Designing a minibinder for a molybdopterin synthase sulfur carrier subunit

The residue to notice on this target is its very last, a glycine, which in this protein family carries sulfur for molybdenum cofactor synthesis. Our target is the molybdopterin synthase sulfur carrier subunit from Lichtheimiaceae, and the site takes in that tail along with nearby loops, strands and helices.

Here is the target: MKVLYFAAVRDITQVESDDIQVSPNNSDPWTLTSLTDHLVSKYGEKLQKIIDHAMYAVNMEYVDKEDESKTQLSQNDEIAIIPPVSGG

And here is our starting binder, with 81 residues in three helices: DEEKSSFLQQMLYLYRILRRRLKKNPDDETREFYRRLASRMKDLIKRVREEEDLEELAGYFNRLLRELKKYERKLKKEKSQ

Structure prediction before any mutation:
Amino acid sequence: MKVLYFAAVRDITQVESDDIQVSPNNSDPWTLTSLTDHLVSKYGEKLQKIIDHAMYAVNMEYVDKEDESKTQLSQNDEIAIIPPVSGG
Amino acid sequence: DEEKSSFLQQMLYLYRILRRRLKKNPDDETREFYRRLASRMKDLIKRVREEEDLEELAGYFNRLLRELKKYERKLKKEKSQ
């Protein structure tokens, strides 16, 4: 799946996007919560706080925070993280 | 400017989401909200392309994002009840 980074998220990742493999041998399906945990593990705890205030979009569809744990992801999905734009 | 480019890409991405919402929205009140918000976002994108000082424009973007989040929570609360 392709994950797009903007603003404060991109400042931490230092890249515009990542291609992340959804393993076919994974017994547990990926959700947006799983993706968040993966990104925090990869890029550090600072990213967690930024994502907490950001919007997720899956295939150009906004996903509410309450639905993130229920939103299953597929290998062909495009994920965008849309944070507030601020000096901090 | 990479910071300006990243800002524009984020705004364009949100603008496209708003336009998709318009295509799916059967309710006149909800459609009008998204239409107004998309129009404001389009105008903001134009200003960001033309202006050097982005601080005020970033503040305006964050206001639009907060308005969207608040409206989406209102709609979700009505559907979840």
């Amino acid at each position: 799946m392709k994950v797009l980074y903007f603003a404060a998220v991109r400042d931490i990742t230092q890249v515009e996007s990542d291609d992340i493999q959804v393993s076919p041998n994974n017994s547990d399906p990926w959700t947006l919560t799983s993706l968040t945990d993966h990104l925090v593990s990869k890029y550090g705890e600072k990213l967690q706080k930024i994502i907490d205030h950001a919007m997720y979009a899956v295939n150009m569809e906004y996903v509410d925070k309450e639905d993130e744990s229920k939103t299953q992801l597929s290998q062909n999905d495009e994920i965008a993280i849309i944070p507030p734009v601020s000096g901090g | 400017d990479e910071e300006k480019s990243s800002f524009l890409q984020q705004m364009l991405y949100l603008y496209r989401i708003l336009r998709r919402r318009l295509k799916k929205n059967p309710d006149d009140e909800t459609r009008e909200f998204y239409r107004r918000l998309a129009s404001r976002m389009k105008d903001l994108i134009k200003r960001v392309r033309e202006e050097e000082d982005l601080e005020e424009l970033a503040g305006y973007f964050n206001r639009l994002l907060r308005e969207l989040k608040k409206y989406e929570r209102k709609l979700k609360k009505e559907k979840s009840q």

Every structure is a computer model, and every binding outcome is a prediction from such models, with nothing measured. Edits always refer to the binder. Each mutant is built on, and compared with, the best design so far, which we call the baseline.

Mutant 1. We begin with Y13N+R21V+L65W+K76N. The binder's Tyr13 lies against target Leu4, Phe6, Met60, Ala80 and Ile82 and hydrogen-bonds to Glu78. Binder Arg21 grazes target Tyr62, Leu65 touches target Met55, and Lys76 pairs with target Glu66 and Asp67. Here's what these edits do: they sharply lower predicted affinity. The model finds no reliable placement for the binder, so there are no new contacts to inspect. Polar asparagine may suit that greasy patch poorly, but we can't separate four edits.

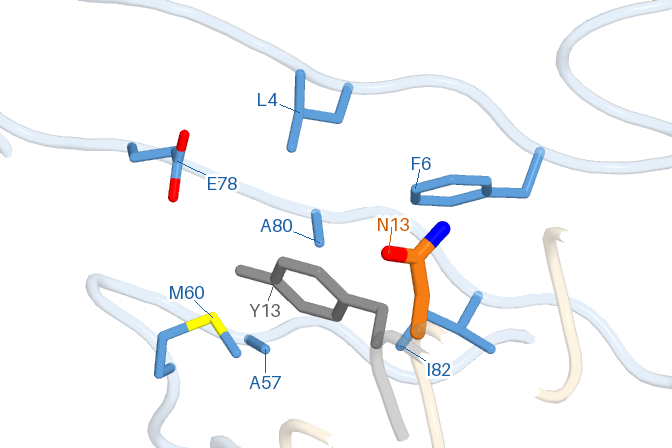
Y13N beside Phe6, Met60, Glu78 and Ile82, with the old side chain in gray, the new one in orange and target residues in blue. Each close-up shows one of several predicted models, with close polar atoms joined by dashes; some don't hold up in repeat predictions, and the text doesn't count them.

Mutant 2. Q9Y+Q10L replaces two glutamines that touch target Phe6. Binder Gln9 also hydrogen-bonds to target Arg10, while Gln10 touches target Ile82 and bonds to the backbone of Pro83. Once these edits are in the sequence, predicted affinity is essentially unchanged. The packing survives, but both hydrogen bonds go. Perhaps greasier side chains make up for them.

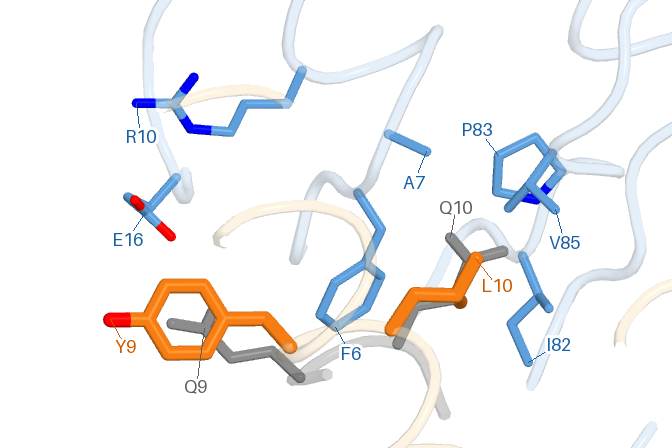
Q10L and Q9Y near target Phe6, Arg10, Ile82 and Pro83.

Mutant 3. In R20Y+R21I, we change binder Arg20, which rests on target Met60, and Arg21, which only brushes target Tyr62. It would seem that this leaves modelled affinity where it was. Tyrosine takes over the Met60 contact and isoleucine finds no steady partner, so neither arginine looks essential.

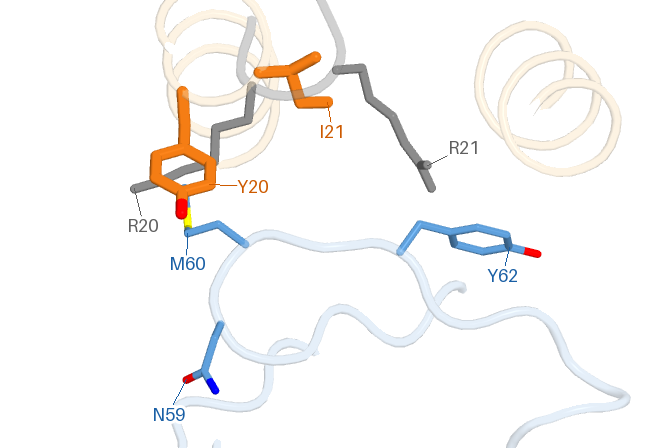
R20Y and R21I near target Asn59, Met60 and Tyr62.

Mutant 4. A58K+L68F alters helix 3, where binder Ala58 touches target Val85 and Leu68 has no lasting contact. This variant is expected to bind far more strongly, and it becomes the baseline. Lys58 stays on Val85, while Phe68 now reaches target Met55 and Tyr62. Binder Lys69 also gains target Tyr62, and Lys76 gains target Asp64. An aromatic ring covering unused hydrophobic surface is a plausible explanation, though the edits come together.

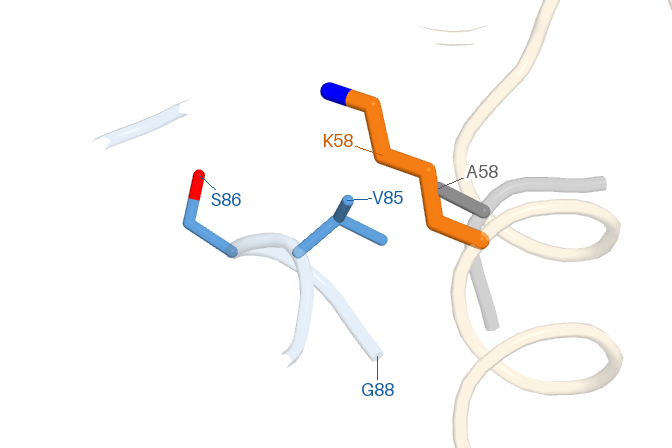
A58K beside target Val85, Ser86 and Gly88.

Mutant 5. S6D+K76R touches both ends of the interface. Binder Ser6 hydrogen-bonds to the backbone of target Ala7, and Lys76 pairs with target Asp64, Glu66 and Asp67. The binder bearing these edits is predicted to stick better, so we carry both forward. Asp6 keeps the backbone bond and adds a salt bridge to target Arg10. Arg76 still bridges to Glu66 and Asp67, though it sits near the target's like-charged Lys70. Better charge pairing overall may explain the gain.

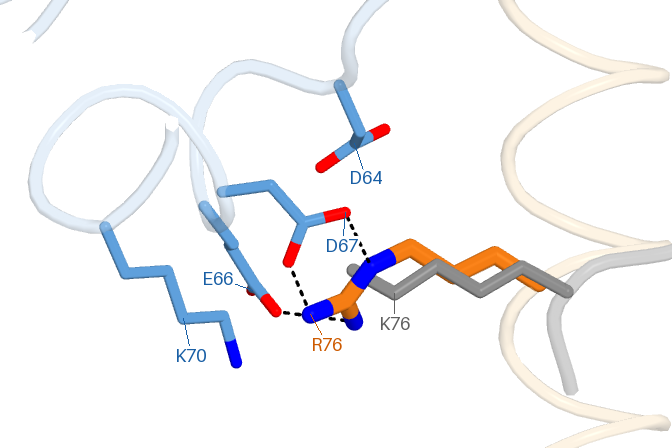
K76R among target Asp64, Glu66, Asp67 and Lys70.

Mutant 6. Now take F61Y+K69F. Binder Phe61 sits on target Val85, and Lys69 lies along target Met55 and Tyr62 while bonding to the backbone of His53. Swapped into the baseline, the pair severely impairs predicted binding. Both new rings keep the packing, but the His53 bond goes, and binder Leu65 loses Met55. Two polar contacts elsewhere disappear too, so perhaps the rigid ring at 69 shifts how the binder sits.

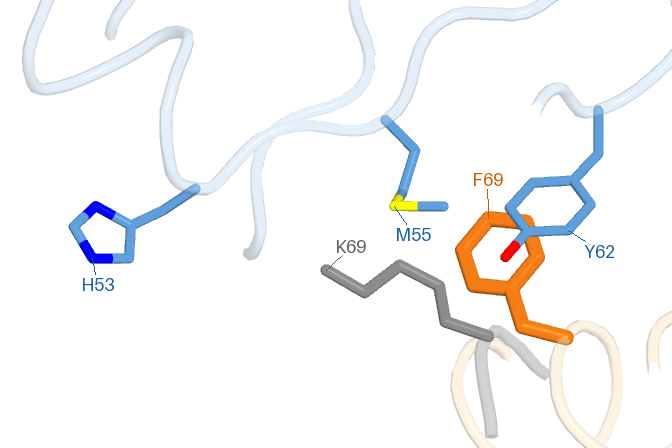
K69F beside target His53, Met55 and Tyr62.

Mutant 7. F7D+Q10W+Y13I+R73K changes binder Phe7, which touches target Val85, along with Gln10 and Tyr13 on the patch around target Phe6 and Ile82. Binder Arg73 pairs with target Asp64 and Glu66. Here's what the set does: predicted affinity plunges. No trustworthy complex emerges. A charge against valine or a crowded tryptophan could be responsible, but those are guesses.

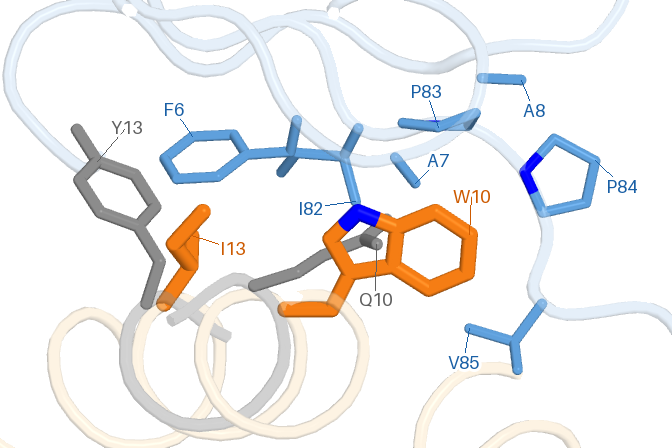
Q10W and Y13I, shown with target Phe6, Ile82, Pro83 and Val85.

Mutant 8. Y13V+R20N shrinks two side chains. Binder Tyr13 spans the target from Leu4 to Glu78 and Ile82, and Arg20 contacts target Met60 and Glu61. With these edits in place, computed affinity is higher, and we have a new baseline. Val13 keeps only Phe6, Met60 and Ile82, Asn20 hydrogen-bonds to the Met60 backbone, and binder Ile17 reaches target Ala57. Smaller residues may let helix 1 settle closer. Tyrosine is evidently dispensable here, which cautions against blaming its loss for mutants 1 and 7.

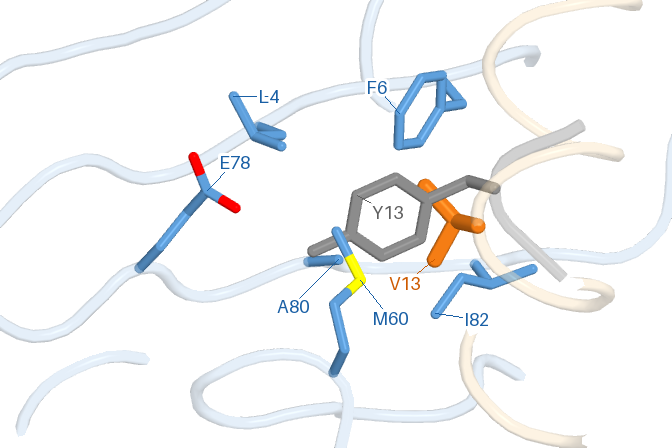
Y13V facing target Leu4, Phe6, Met60, Glu78 and Ile82.

Mutant 9. In F61Y+L65F, binder Phe61 starts on target Val85, and Leu65 on target Met55 and Ile82. It would seem that the pair leaves predicted affinity lower. Tyr61 stays on Val85, and Phe65 adds target Pro83 and Pro84. However, binder Asp6 loses its bond to target Ala7, and Glu55 loses target Gly87. The added bulk may cost some fit elsewhere.

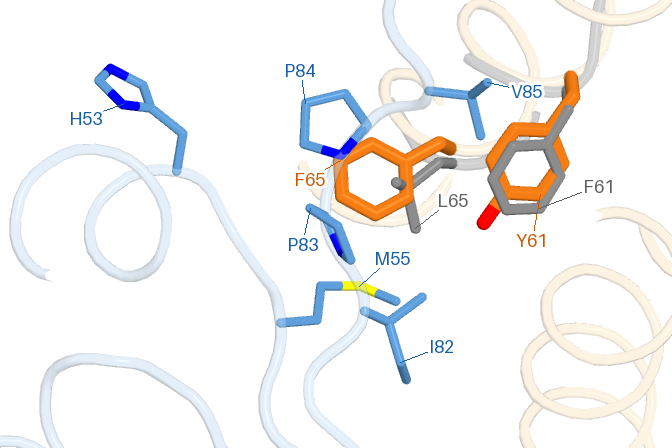
L65F and F61Y near target Met55, Ile82, Pro83, Pro84 and Val85.

Mutant 10. Next is E2R+N62Y. Binder Glu2 forms a salt bridge with target Arg10, while Asn62 touches target Pro84 and hydrogen-bonds to the Val85 backbone. This variant will presumably bind far more weakly than the baseline. The model cannot place it with confidence. Arginine facing arginine could repel, and tyrosine may be too large beside the tail; either might be enough.

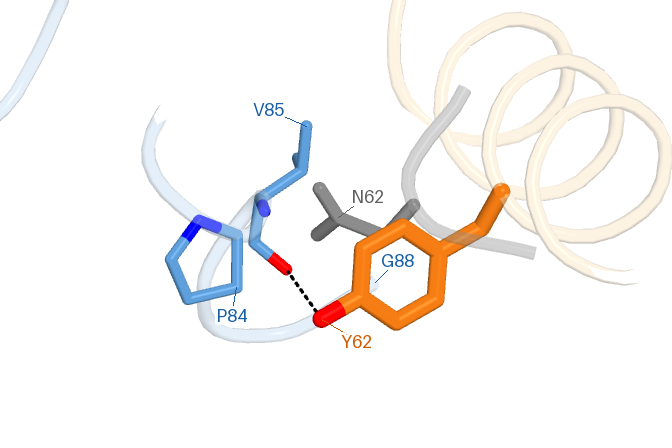
N62Y beside target Pro84, Val85 and Gly88.

Mutant 11. Q10L+G59T changes binder Gln10, which touches target Phe6 and Ile82 and bonds to the Pro83 backbone, and Gly59, which skims target Gly88. The resulting binder is predicted to stick about as well as the baseline. Leu10 packs against all three of glutamine's partners, and Thr59 touches Gly88 and bonds to the backbone of target Gly87. Holding a probably flexible tail tip may be worth little.

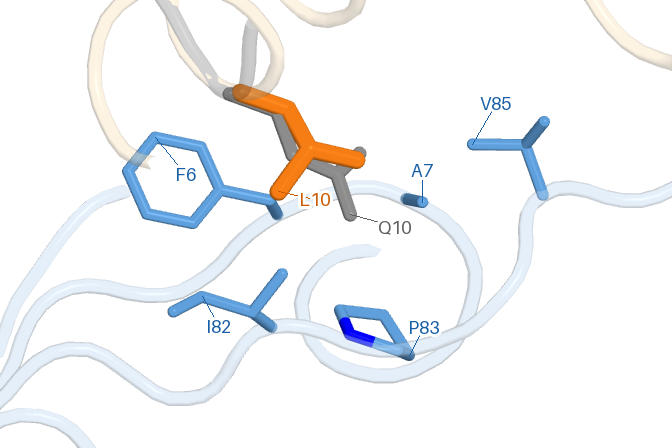
Q10L among target Phe6, Ile82, Pro83 and Val85.

Mutant 12. With R16Q+R21N we remove two charges. Binder Arg16 leans on target Met60, and Arg21 is just within reach of target Glu61 and Tyr62. Swapped into the baseline, these edits do not appreciably alter predicted binding. Gln16 still touches Met60, and Asn21 has no steady contact, suggesting these charges contribute little.

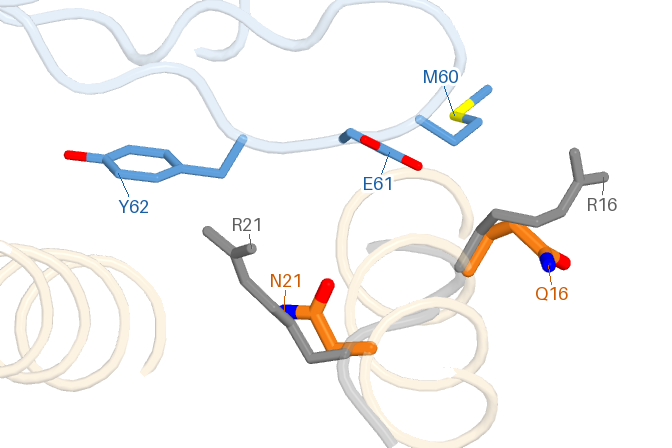
R16Q and R21N near target Met60, Glu61 and Tyr62.

Mutant 13. Consider Q10L+F61Y+L65F+R73A. Binder Gln10 meets target Phe6, Ile82 and Pro83, Phe61 meets target Val85, and Leu65 meets target Met55 and Ile82. Binder Arg73 hardly reaches target Asp64. Here's what the combination does: it raises predicted affinity, and all four edits join the baseline. Leu10 packs against Phe6, Ile82 and Pro83, Phe65 spreads to target Ala54, Pro83 and Pro84, and Ala73 makes no stable contact.

Notice that Tyr61 now hydrogen-bonds to the Pro83 backbone. In mutant 9, where the same two aromatic edits lower predicted affinity, binder Gln10 holds that backbone. Leucine may free it for tyrosine, although we can't exclude a contribution from R73A.

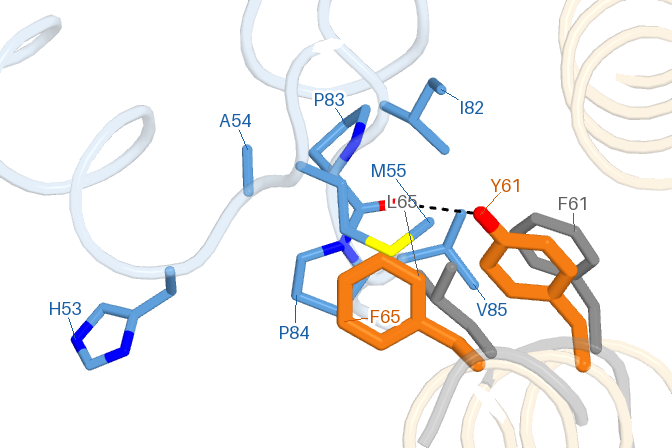
L65F and F61Y with target Ala54, Met55, Ile82, Pro83, Pro84 and Val85.

Mutant 14. E29Y+E32R changes two glutamates on binder helix 2, neither in steady contact with the target. Once they are replaced, predicted affinity is about the same. The new residues make no contact either, probably because they lie too far from the interface.

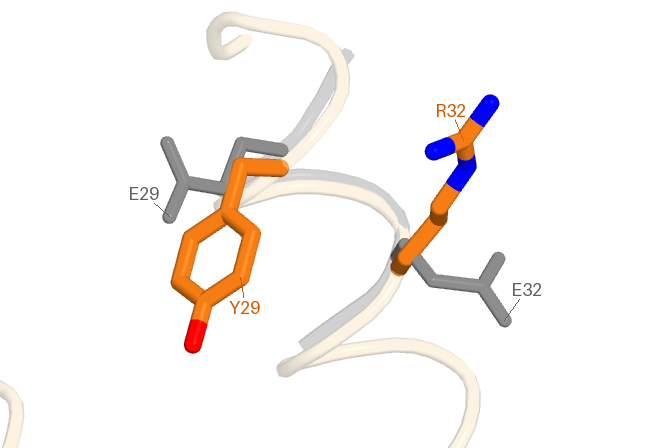
E29Y and E32R, with no target residue near enough to draw.

Mutant 15. In K24R+K79A, binder Lys24 pairs with target Glu61, and Lys79 has no regular partner. It would seem that computed affinity stays where it was. Arg24 preserves the salt bridge, binder Arg21 joins it, and Ala79 stays clear of the target. Either positive side chain appears to serve at 24.

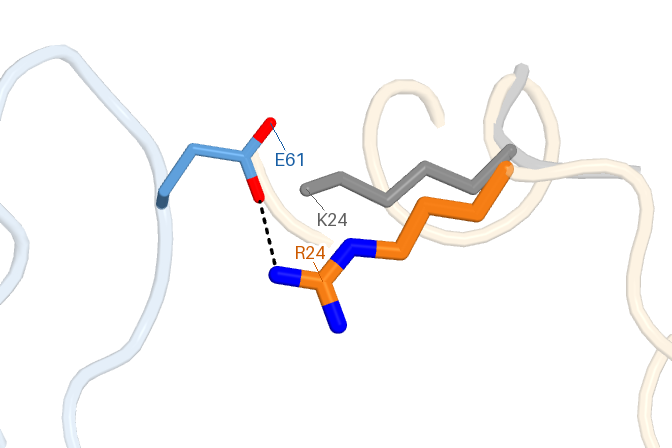
K24R beside target Glu61.

Mutant 16. E55N+N62S changes binder Glu55, which grazes target Gly88, and Asn62, which both touches target Val85 and bonds to its backbone. We expect weaker binding from this variant. Asn55 remains marginal, and Ser62 keeps the hydrogen bond but loses the packing. Binder Phe7 also comes off Val85, so poorer coverage of that valine is a likely cause.

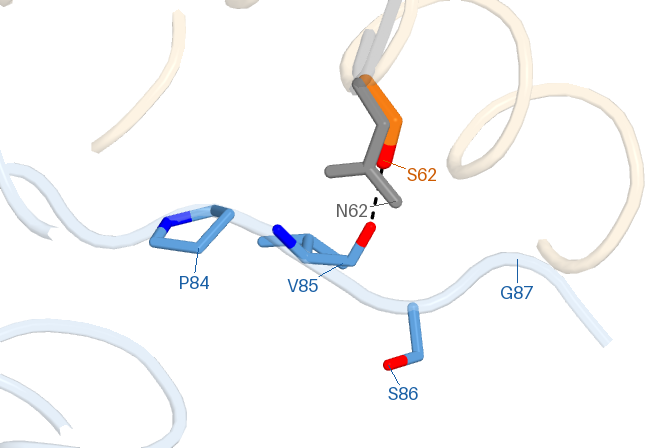
N62S near target Pro84, Val85, Ser86 and Gly87.

Mutant 17. F68E+R76F replaces binder Phe68, on target Met55 and Tyr62, and Arg76, paired with target Glu66 and Asp67. The binder bearing these edits is predicted to stick far worse than the baseline. Glu68 hydrogen-bonds to Tyr62 but loses Met55, while Phe76 touches target Asp64 and forms no salt bridges. Helix 1 gains some packing, yet both edits plausibly mismatch their surroundings, with a charge on a hydrophobic patch and a ring among acids.

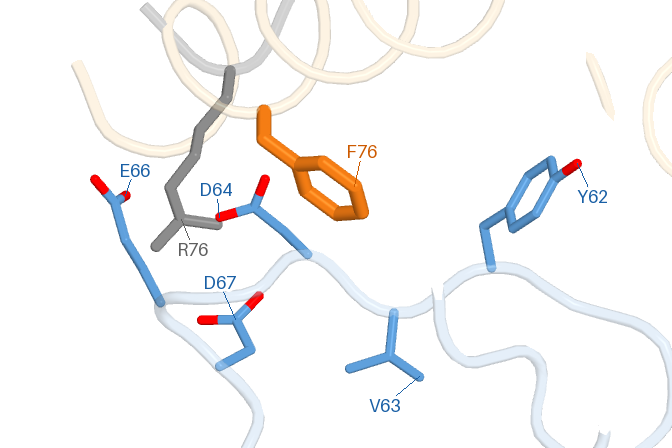
R76F near target Tyr62, Asp64, Glu66 and Asp67.

Mutant 18. E55R+K58M changes binder Glu55, at the fringe of target Gly88, and Lys58, on target Val85. Swapped into the baseline, the pair leaves predicted binding much the same. Arg55 is equally peripheral, and Met58 keeps the Val85 contact, which suggests lysine's charge is unnecessary there.

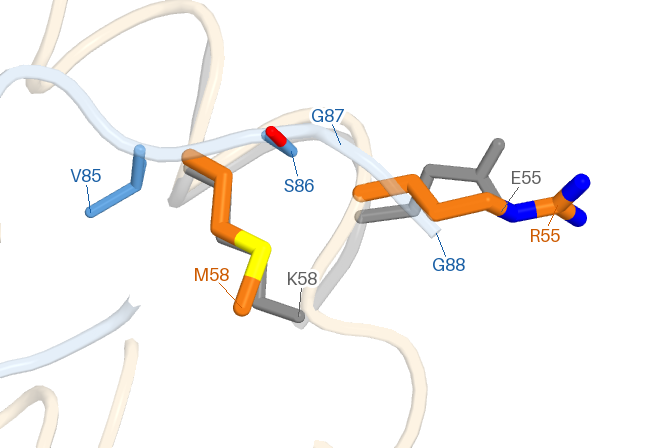
K58M and E55R along target Val85, Ser86, Gly87 and Gly88.

The best design, then, is mutant 13, carrying S6D+Q10L+Y13V+R20N+A58K+F61Y+L65F+L68F+R73A+K76R. Its interface is modelled with confidence, and it is predicted to bind far better than the starting design.

Here is its sequence: DEEKSDFLQLMLVLYRILRNRLKKNPDDETREFYRRLASRMKDLIKRVREEEDLEELKGYYNRLFREFKKYEAKLRKEKSQ

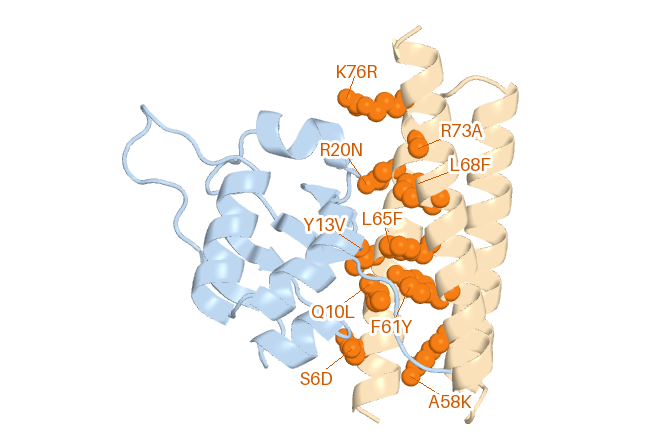
The whole final complex, with the target in pale blue, the binder in pale orange and side chains that differ from the start as orange spheres.

So what does this target want? The predictions favor a hydrophobic core supplied by two helices. On binder helix 1, Leu10, a compact Val13 and Ile17 cover target Phe6, Met60 and Ile82. On helix 3, aromatic rings at 65 and 68 cover target Met55, Tyr62 and the two prolines, while binder positions 7, 58, 61 and 62 surround target Val85. Binder Asn20, Tyr61 and Asn62 hydrogen-bond to the target's backbone, with the Tyr61 and Phe65 pair favored only alongside Leu10 and Ala73.

Around that core, the models favor matching charges: acids at binder positions 2 and 6 for target Arg10, a base at 24 for target Glu61, and arginine at 76 for target Glu66 and Asp67. They argue against reversing or removing the charges at 2 and 76, putting acids at 7 or 68, placing a ring at 69, or making 62 much larger or smaller, though each warning comes from a mutant with several edits. Changes on helix 2 or beside the terminal glycine bring no predicted gain.